A minibinder for the 4'-phosphopantetheinyl transferase Gsp

The starting design was a 63-residue minibinder with three helices, the second of which lay against its target, the 4'-phosphopantetheinyl transferase Gsp of Aneurinibacillus migulanus. All structures and binding outcomes described here were computed, not measured.

Target sequence: MIEMLFVKVPNEIDRHVFNFLSSNVSKEKQQAFVRYVNVKDAYRSLLGELLIRKYLIQVLNIPNENILFRKNEYGKPFVDFDIHFNISHSDEWVVCAISNHPVGIDIERISEIDIKIAEQFFHENEYIWLQSKAQNSQVSSFFELWTIKESYIKAIGKGMYIPINSFWIDKNQTQTVIYKQNKKEPVTIYEPELFEGYKCSCCSLFSSVTNLSITKLQVQELCNLFLDSTFSENNNF

Starting binder sequence: MFDFDKVIERLREEFKNPKKKVQAILLFKLLKRMFGTFTDDERERFLEASEDFEDEYLDDIEY

Backbone model:
Amino acid sequence: MIEMLFVKVPNEIDRHVFNFLSSNVSKEKQQAFVRYVNVKDAYRSLLGELLIRKYLIQVLNIPNENILFRKNEYGKPFVDFDIHFNISHSDEWVVCAISNHPVGIDIERISEIDIKIAEQFFHENEYIWLQSKAQNSQVSSFFELWTIKESYIKAIGKGMYIPINSFWIDKNQTQTVIYKQNKKEPVTIYEPELFEGYKCSCCSLFSSVTNLSITKLQVQELCNLFLDSTFSENNNF
Amino acid sequence: MFDFDKVIERLREEFKNPKKKVQAILLFKLLKRMFGTFTDDERERFLEASEDFEDEYLDDIEY
Repeated sequence: MIEMLFVKVPNEIDRHVFNFLSSNVSKEKQQAFVRYVNVKDAYRSLLGELLIRKYLIQVLNIPNENILFRKNEYGKPFVDFDIHFNISHSDEWVVCAISNHPVGIDIERISEIDIKIAEQFFHENEYIWLQSKAQNSQVSSFFELWTIKESYIKAIGKGMYIPINSFWIDKNQTQTVIYKQNKKEPVTIYEPELFEGYKCSCCSLFSSVTNLSITKLQVQELCNLFLDSTFSENNNF
Repeated sequence: MFDFDKVIERLREEFKNPKKKVQAILLFKLLKRMFGTFTDDERERFLEASEDFEDEYLDDIEY
């Protein structure tokens, strides 16, 4: 099973809310937020970590103070618990995937792009497929491929050492298939249609995943998680 | 065929244009995904460009 959690970034940033939520992550991460040029980018990063902390606290019963985020040798974040996760954000959305198996997730806002860029970066078969799409579908099809490819690379967790054109996504079958060196990759791919104007893909490195559980959160629910531990009692016992 | 010089120049142009922030971020992410194929000179030029880019868009780039 894969757990997907997601939250919408508020259009207007309440600095009191941001500061309160920030106090629940490490001092190192709090200090990193000071360096952000755009505070909304800091907020997306914060919300991504808080989605993972929510799961670890509520589902695995791990106290927030015991949660330590580390990075593997390629920069992918992990925790010292028997769980895999990945985080992505684009504009108004922050998403994460959590699994007992290696997992990646990617979300991208569909935006104006010259799809000829895929000739430079994607596998030849993928560029041919893109060119076969109706003109008004080519840009959305580009982001369809892009998010699947990113989710796969991020599931492997080897950073910049997997060239994006070294494998290709075959959309001409009943299920999406990944080919690498003419061999079918043993993966499960979900492409939830939850984000109007976006493409989103989740990839597990296990081919027998049967369920995707999807939970939408509000920022207030993240606040409530930490408020209940801090402000829930008015009685002295 | 991937052409590093052409792509890095396009990235610099799009980085200067605030209306193309999303395109610049996507192009940088794509270029990063070709890093394993770079020559030593291309790696140095990419890392130099990524410092400038990451100073502007800290934590927008994921592994």

The second helix presented leucines to a hydrophobic patch around target Ile117, Phe121 and Trp146, and basic side chains to target Glu108 and Glu150. An acidic C-terminal tail ran past target Tyr36 toward target Lys154. Each candidate was made from the current lead, the best design so far, beginning with this one.

The first candidate changed leucine 30 to valine, leucine 31 to lysine, arginine 33 to asparagine and tyrosine 63 to methionine. Binder Leu30 had sat in the hydrophobic patch with Leu31 at its edge, Arg33 had paired with target Glu150, and Tyr63 had touched target Gly75 and Gly159. Relative to the current lead, these substitutions greatly weakened the predicted association. The binder could not be placed reliably, and no single substitution could be blamed.

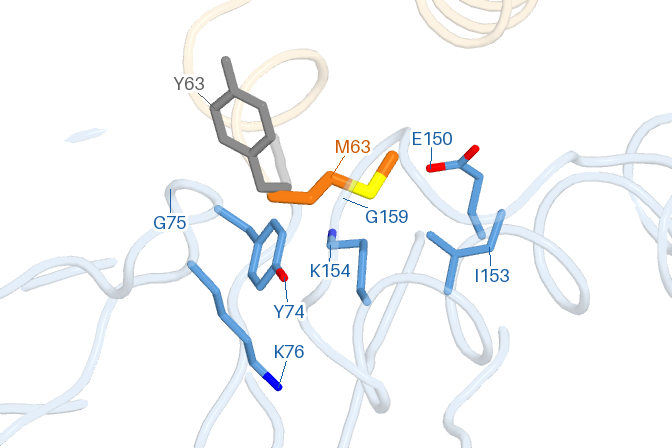
Tyrosine 63 to methionine, with the old side chain gray, the new one orange, and target residues including Gly75, Lys154 and Gly159 blue. Dashes in these pictures mark polar contacts in a single prediction; the text goes by what most predictions agree on, which may be fewer bonds.

The next candidate changed only arginine 33 to tyrosine. Besides its salt bridge, the arginine had packed against target Ile153 and Ile164 and hydrogen-bonded to the backbone of target Gly159. Of the two designs, the better predicted binder was the current lead. Tyrosine filled the same site and hydrogen-bonded to target Glu150, but in this setting apparently did not repay the lost charge pair and Gly159 bond.

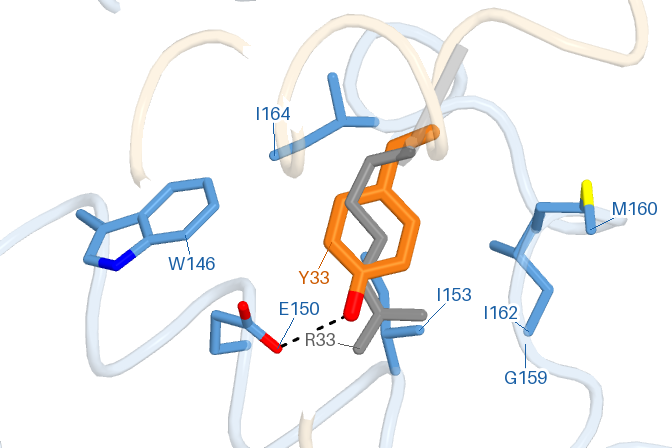
Arginine 33 to tyrosine, beside target Trp146, Glu150 and Ile164.

Arginine 33 to tyrosine was then combined with phenylalanine 35 to tyrosine, glutamate 42 to glutamine and aspartate 59 to alanine. Binder Phe35 had touched target Met160, binder Asp59 had touched target Tyr36, and Glu42 had lacked a steady partner. Predicted binding moved downward. Binder Tyr35 reached target Tyr161 as well, but the salt bridge to target Glu150 was again missing, a plausible cause.

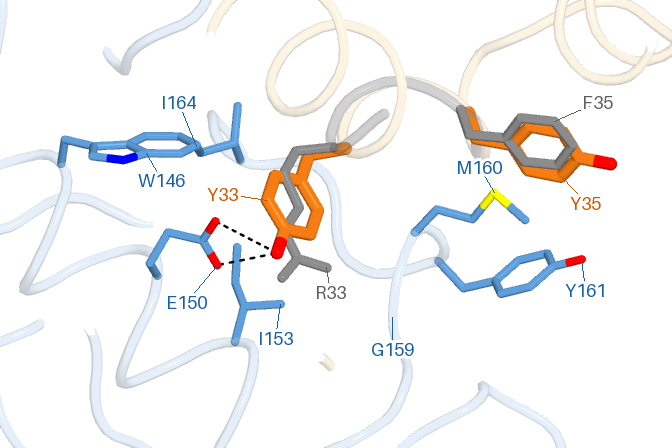
Arginine 33 and phenylalanine 35 to tyrosine, near target Glu150, Met160 and Tyr161.

Glycine 36 to valine altered the end of the second helix, where the glycine had shared a backbone hydrogen bond with target Met160. With this substitution, binding was expected to be comparable. Valine gave up that bond and leaned on target Tyr161 and Pro163, seemingly an even trade.

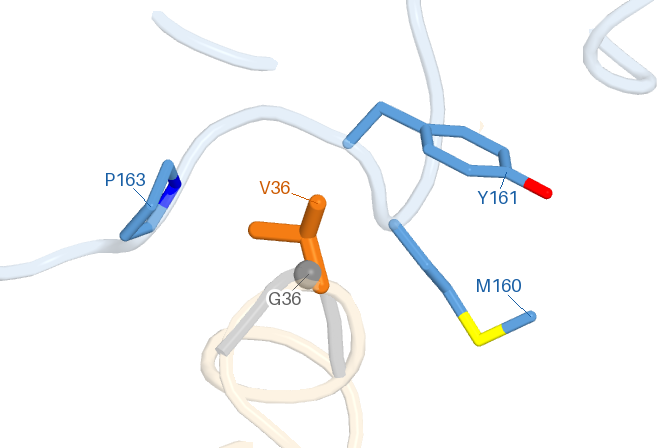
Glycine 36 to valine, beside target Met160, Tyr161 and Pro163.

Another candidate changed phenylalanine 2 to arginine, lysine 29 to serine, arginine 33 to lysine and glutamate 56 to leucine. The old residues had met, respectively, target Phe121, Glu108, Glu150 and, faintly, Val37. This variant was modelled to bind less tightly than the current lead. Binder Lys33 kept the salt bridge but missed target Ile153 and Gly159. The charge pair with target Glu108 and the ring contact at binder position 2 also disappeared, and any of these losses could have contributed.

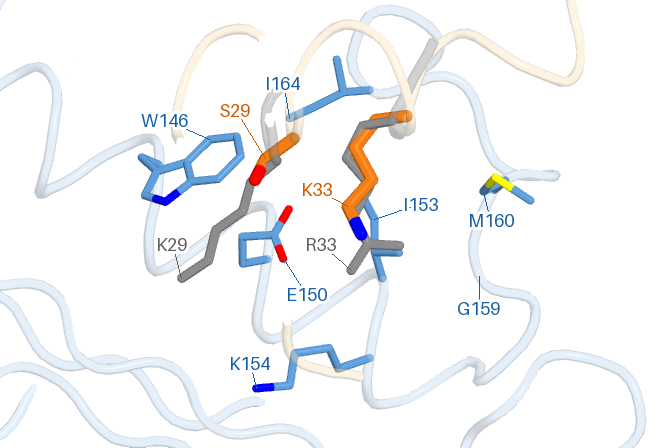
Arginine 33 to lysine and lysine 29 to serine, near target Trp146, Glu150 and Ile164.

Aspartate 59 to alanine was tried alone, at the tail position resting on target Tyr36. It left the predicted association essentially unaltered and was not retained. The alanine lay against target Asp41 and its backbone bonded to target His89, suggesting that the tail could settle in more than one way.

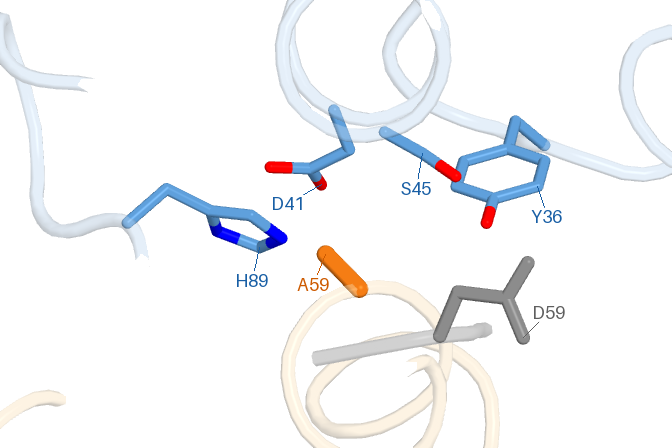
Aspartate 59 to alanine, near target Tyr36, Asp41 and His89.

Leucine 30 to tyrosine replaced a side chain lodged among target Ile117, Phe121 and Trp146. Between this candidate and the current lead, the prediction favored the lead by a wide margin. Tyrosine bonded to the backbone of target Gln120 but missed Ile117 and Trp146, while binder Phe2 and Val7 left target Phe121. The ring was probably too bulky for the site.

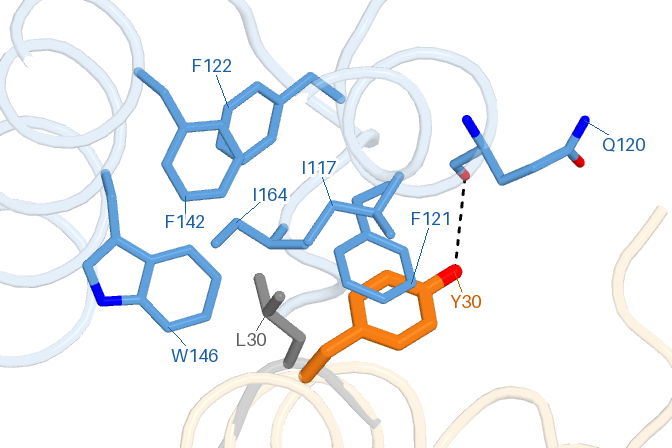
Leucine 30 to tyrosine, among target Ile117, Gln120, Phe121 and Trp146.

The following candidate changed methionine 1 to lysine, valine 7 to glutamine, leucine 30 to alanine and phenylalanine 35 to tyrosine. Binder Met1 had grazed target Gln120, Val7 and Leu30 had shared target Phe121, and Phe35 had touched target Met160. Predicted binding moved upward, and this became the current lead. Binder Ala30 still touched target Phe121 and Trp146, Gln7 added target Gln120, and Tyr35 added target Tyr161. The small alanine may have let the helix seat more comfortably, although its effect was not isolated.

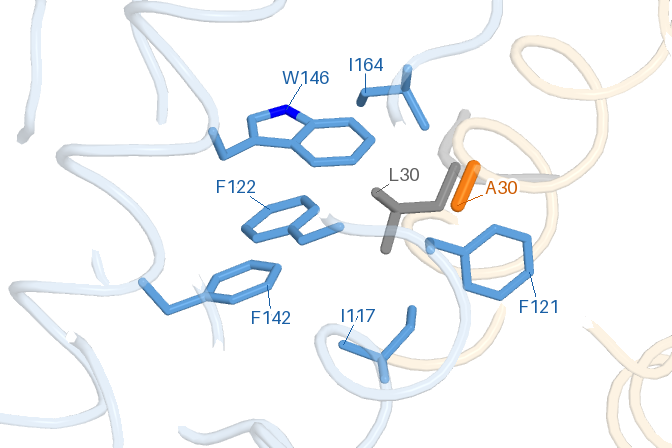
Leucine 30 to alanine, among target Ile117, Phe121 and Trp146.

Next came asparagine 17 to aspartate, valine 22 to proline, glycine 36 to valine and aspartate 55 to glutamate. Of these binder residues, only Val22 and Gly36 had held steady contacts, with target Ser111 and Met160 respectively. With all four substitutions, binding was expected to be much the same. Proline kept the Ser111 contact, valine again traded a backbone bond for packing, and the two acidic residues remained unengaged.

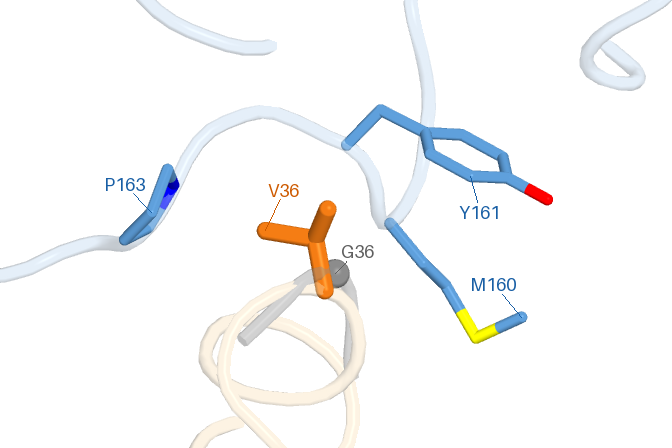
Glycine 36 to valine, with target Met160, Tyr161 and Pro163.

Glutamate 62 to tryptophan replaced a tail residue that had paired with target Lys154 while lying near the like charge of target Asp106. The variant was modelled to bind slightly more tightly and became the current lead. Tryptophan settled between target residues Tyr74 to Pro77 and Gly157 to Gly159, against Lys154, and hydrogen-bonded to the backbone of target Tyr74 and Gly75. Broad packing and relief of repulsion probably just outweighed the lost salt bridge.

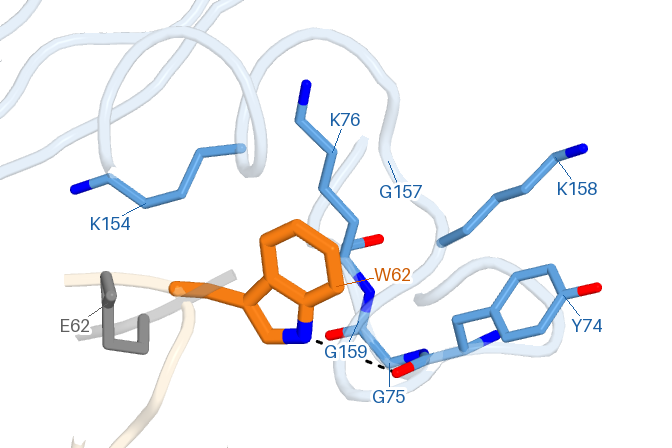
Glutamate 62 to tryptophan, among target Tyr74, Gly75, Lys154 and Gly159.

Arginine 33 to tyrosine was applied to this lead, in which the arginine still paired with target Glu150. The substitution weakened the predicted association. Tyrosine again offered a neutral hydrogen bond in place of the salt bridge, and the bonds to the backbone of target Gly159 and Ile164 were both lost, which may have added to the cost.

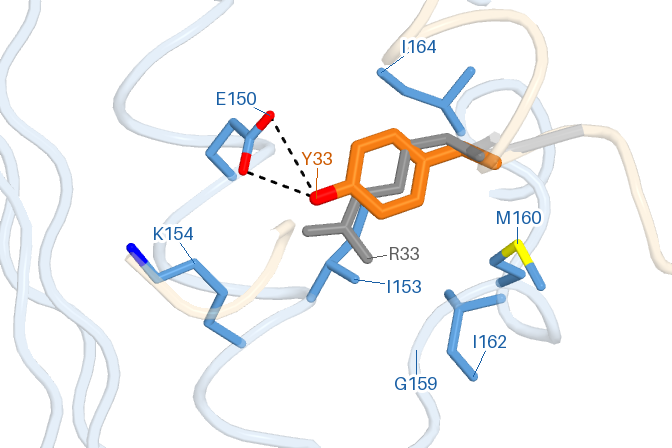
Arginine 33 to tyrosine, near target Glu150, Ile153 and Gly159.

Aspartate 59 to alanine also recurred, the aspartate now having no steady target contact. Of the two designs, the variant was narrowly the better predicted binder, and it became the current lead. Alanine found no partner either, but binder Tyr57 gained packing against target Tyr36 and binder Arg10 paired with target Asp114. The benefit was presumably indirect and dependent on the surrounding sequence, since the same substitution had earlier been neutral.

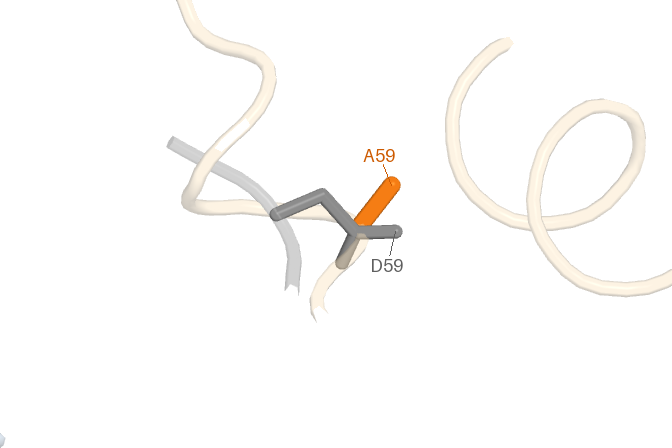
Aspartate 59 to alanine, with no target residue near enough to draw.

A further candidate changed glycine 36 to glutamate, leucine 58 to arginine, tryptophan 62 to tyrosine and tyrosine 63 to tryptophan. Binder Gly36 had bonded to target Met160, Leu58 had brushed target Asp41, Trp62 had filled its cleft, and Tyr63 had lain along target Ile87 to His89. Predicted binding fell steeply. Binder Tyr62 moved to target Met160 and Tyr161, Trp63 took over part of the cleft, and Glu36 lacked the glycine's backbone bond. The rearranged tail was a likely contributor, though the four effects could not be separated.

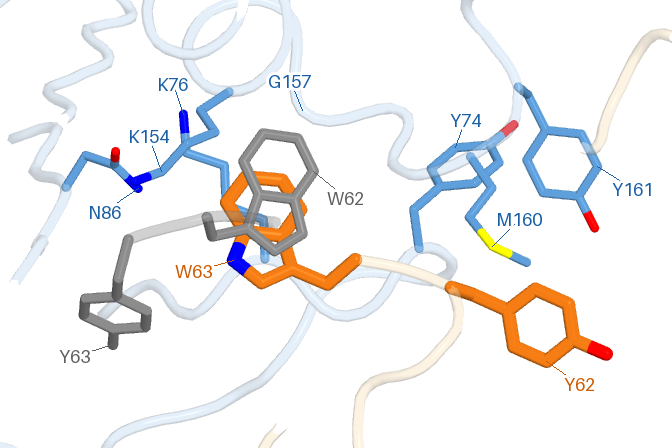
Tryptophan 62 to tyrosine and tyrosine 63 to tryptophan, with the old binder laid onto the new pose, near target Lys76, Lys154, Met160 and Tyr161.

Arginine 45 to aspartate reversed a charge in the third helix, at a position with no steady target contact. With this substitution, binding was expected to be far poorer. The aspartate was equally unengaged, so its own contacts did not explain the result. The tail shifted and the binder's N-terminal region lost contacts with target Gln120, perhaps because aspartate, a poor helix former, disturbed the fold or its charge balance.

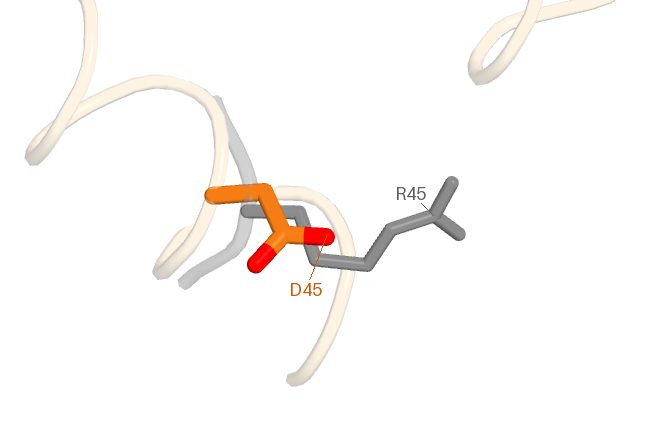
Arginine 45 to aspartate, with no target residue near enough to draw.

Arginine 33 to tyrosine was then tested in the lead carrying Ala59, where the arginine still bridged to target Glu150. This variant was modelled to bind about as tightly as the current lead, which stayed in place. Tyrosine hydrogen-bonded to Glu150, while binder Lys29 formed a new salt bridge with that same target residue, possibly standing in for the arginine's charge.

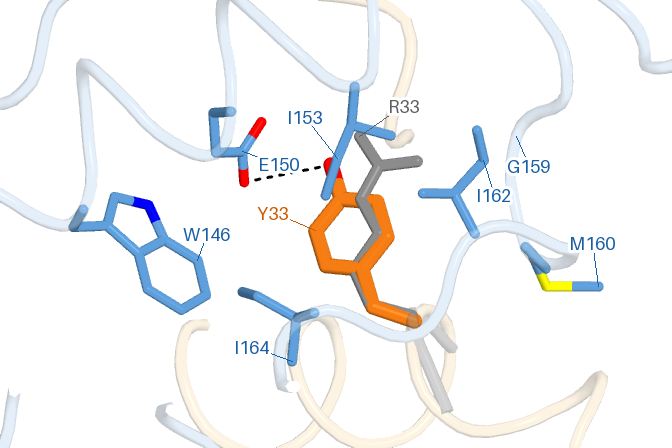
Arginine 33 to tyrosine, with target Trp146, Glu150, Ile153 and Ile164.

Glutamine 7 to glutamate put a charge on a first-helix residue that had rested against target Gln120 and Phe121. It did not appreciably alter the predicted association and was not kept. Glutamate preserved both contacts, probably because its shape is so similar.

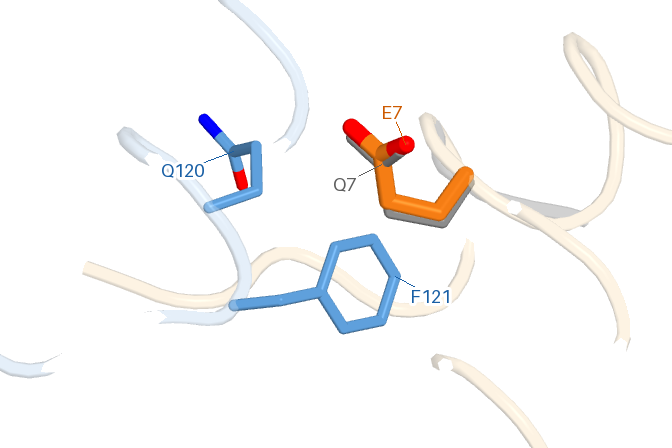
Glutamine 7 to glutamate, beside target Gln120 and Phe121.

Leucine 31 to methionine changed a second-helix residue that by now packed against target Phe121. Of the pair, the current lead was the better predicted binder. Methionine kept that contact, but binder Leu26 shifted within the patch and binder Tyr57 lost its hold on target Tyr36 and Val37. The branched leucine may have positioned the helix better, although the local contact gave no explanation.

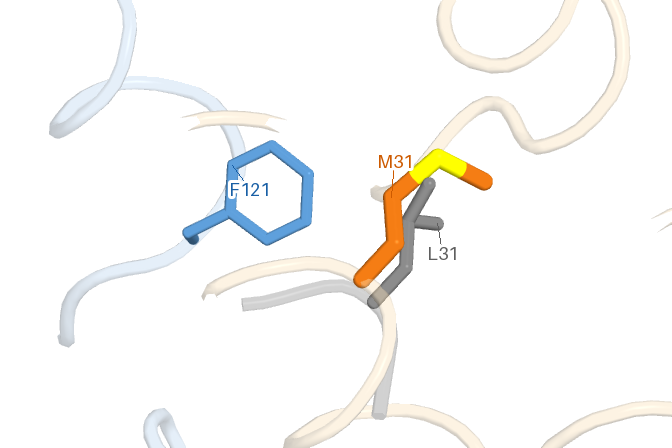
Leucine 31 to methionine, beside target Phe121.

Tyrosine 57 to valine replaced a tail residue that had packed against target Tyr36 and Asp41 and hydrogen-bonded to target Asp41 and the Val37 backbone. Predicted binding went down. Valine made no lasting contact, presumably because it lacked both the ring's reach and the hydroxyl group.

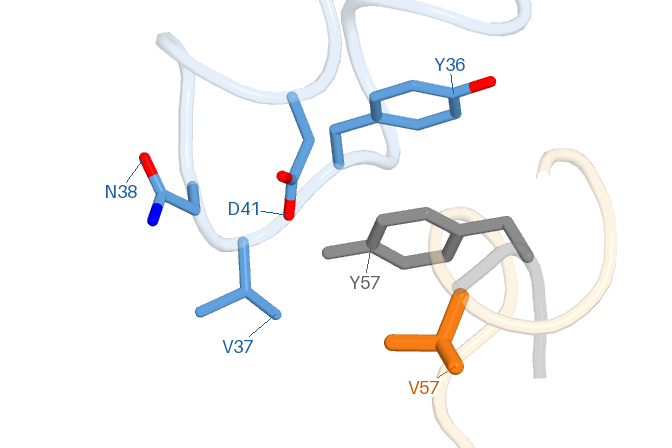
Tyrosine 57 to valine, near target Tyr36, Val37, Asn38 and Asp41.

The best design overall therefore carried methionine 1 to lysine, valine 7 to glutamine, leucine 30 to alanine, phenylalanine 35 to tyrosine, aspartate 59 to alanine and glutamate 62 to tryptophan. It was predicted to bind far better than the starting design, with a confidently modelled interface.

Final binder sequence: KFDFDKQIERLREEFKNPKKKVQAILLFKALKRMYGTFTDDERERFLEASEDFEDEYLADIWY

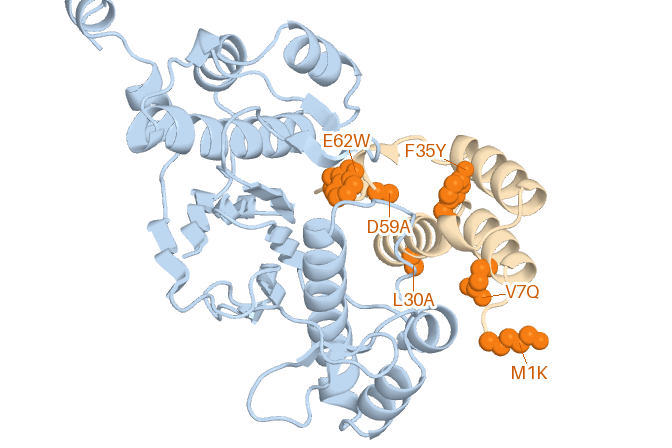
The final complex, with the target pale blue, the binder pale orange and the side chains that differ from the start as orange spheres.

The predictions favored a binder whose second helix covered the patch around target Phe121 and Trp146, with leucines at 26, 27 and 31 and a compact residue at 30. They favored binder Lys29 and Arg33 opposite target Glu108 and Glu150; tyrosine at 33 broke even only when Lys29 took over the Glu150 bridge. An aromatic residue at binder position 35 suited target Met160 and Tyr161. In the tail, the preferred arrangement placed Tyr57 against target Tyr36 and Asp41, Trp62 between target Gly75 and Gly159, and Tyr63 along target Ile87 to His89, with a slight preference for alanine at 59.

Binder position 7 accepted glutamine or glutamate, and position 36 glycine or valine. The predictions argued against tyrosine at 30, methionine at 31, valine at 57 and aspartate at 45, a position that mattered even without a steady contact with the target.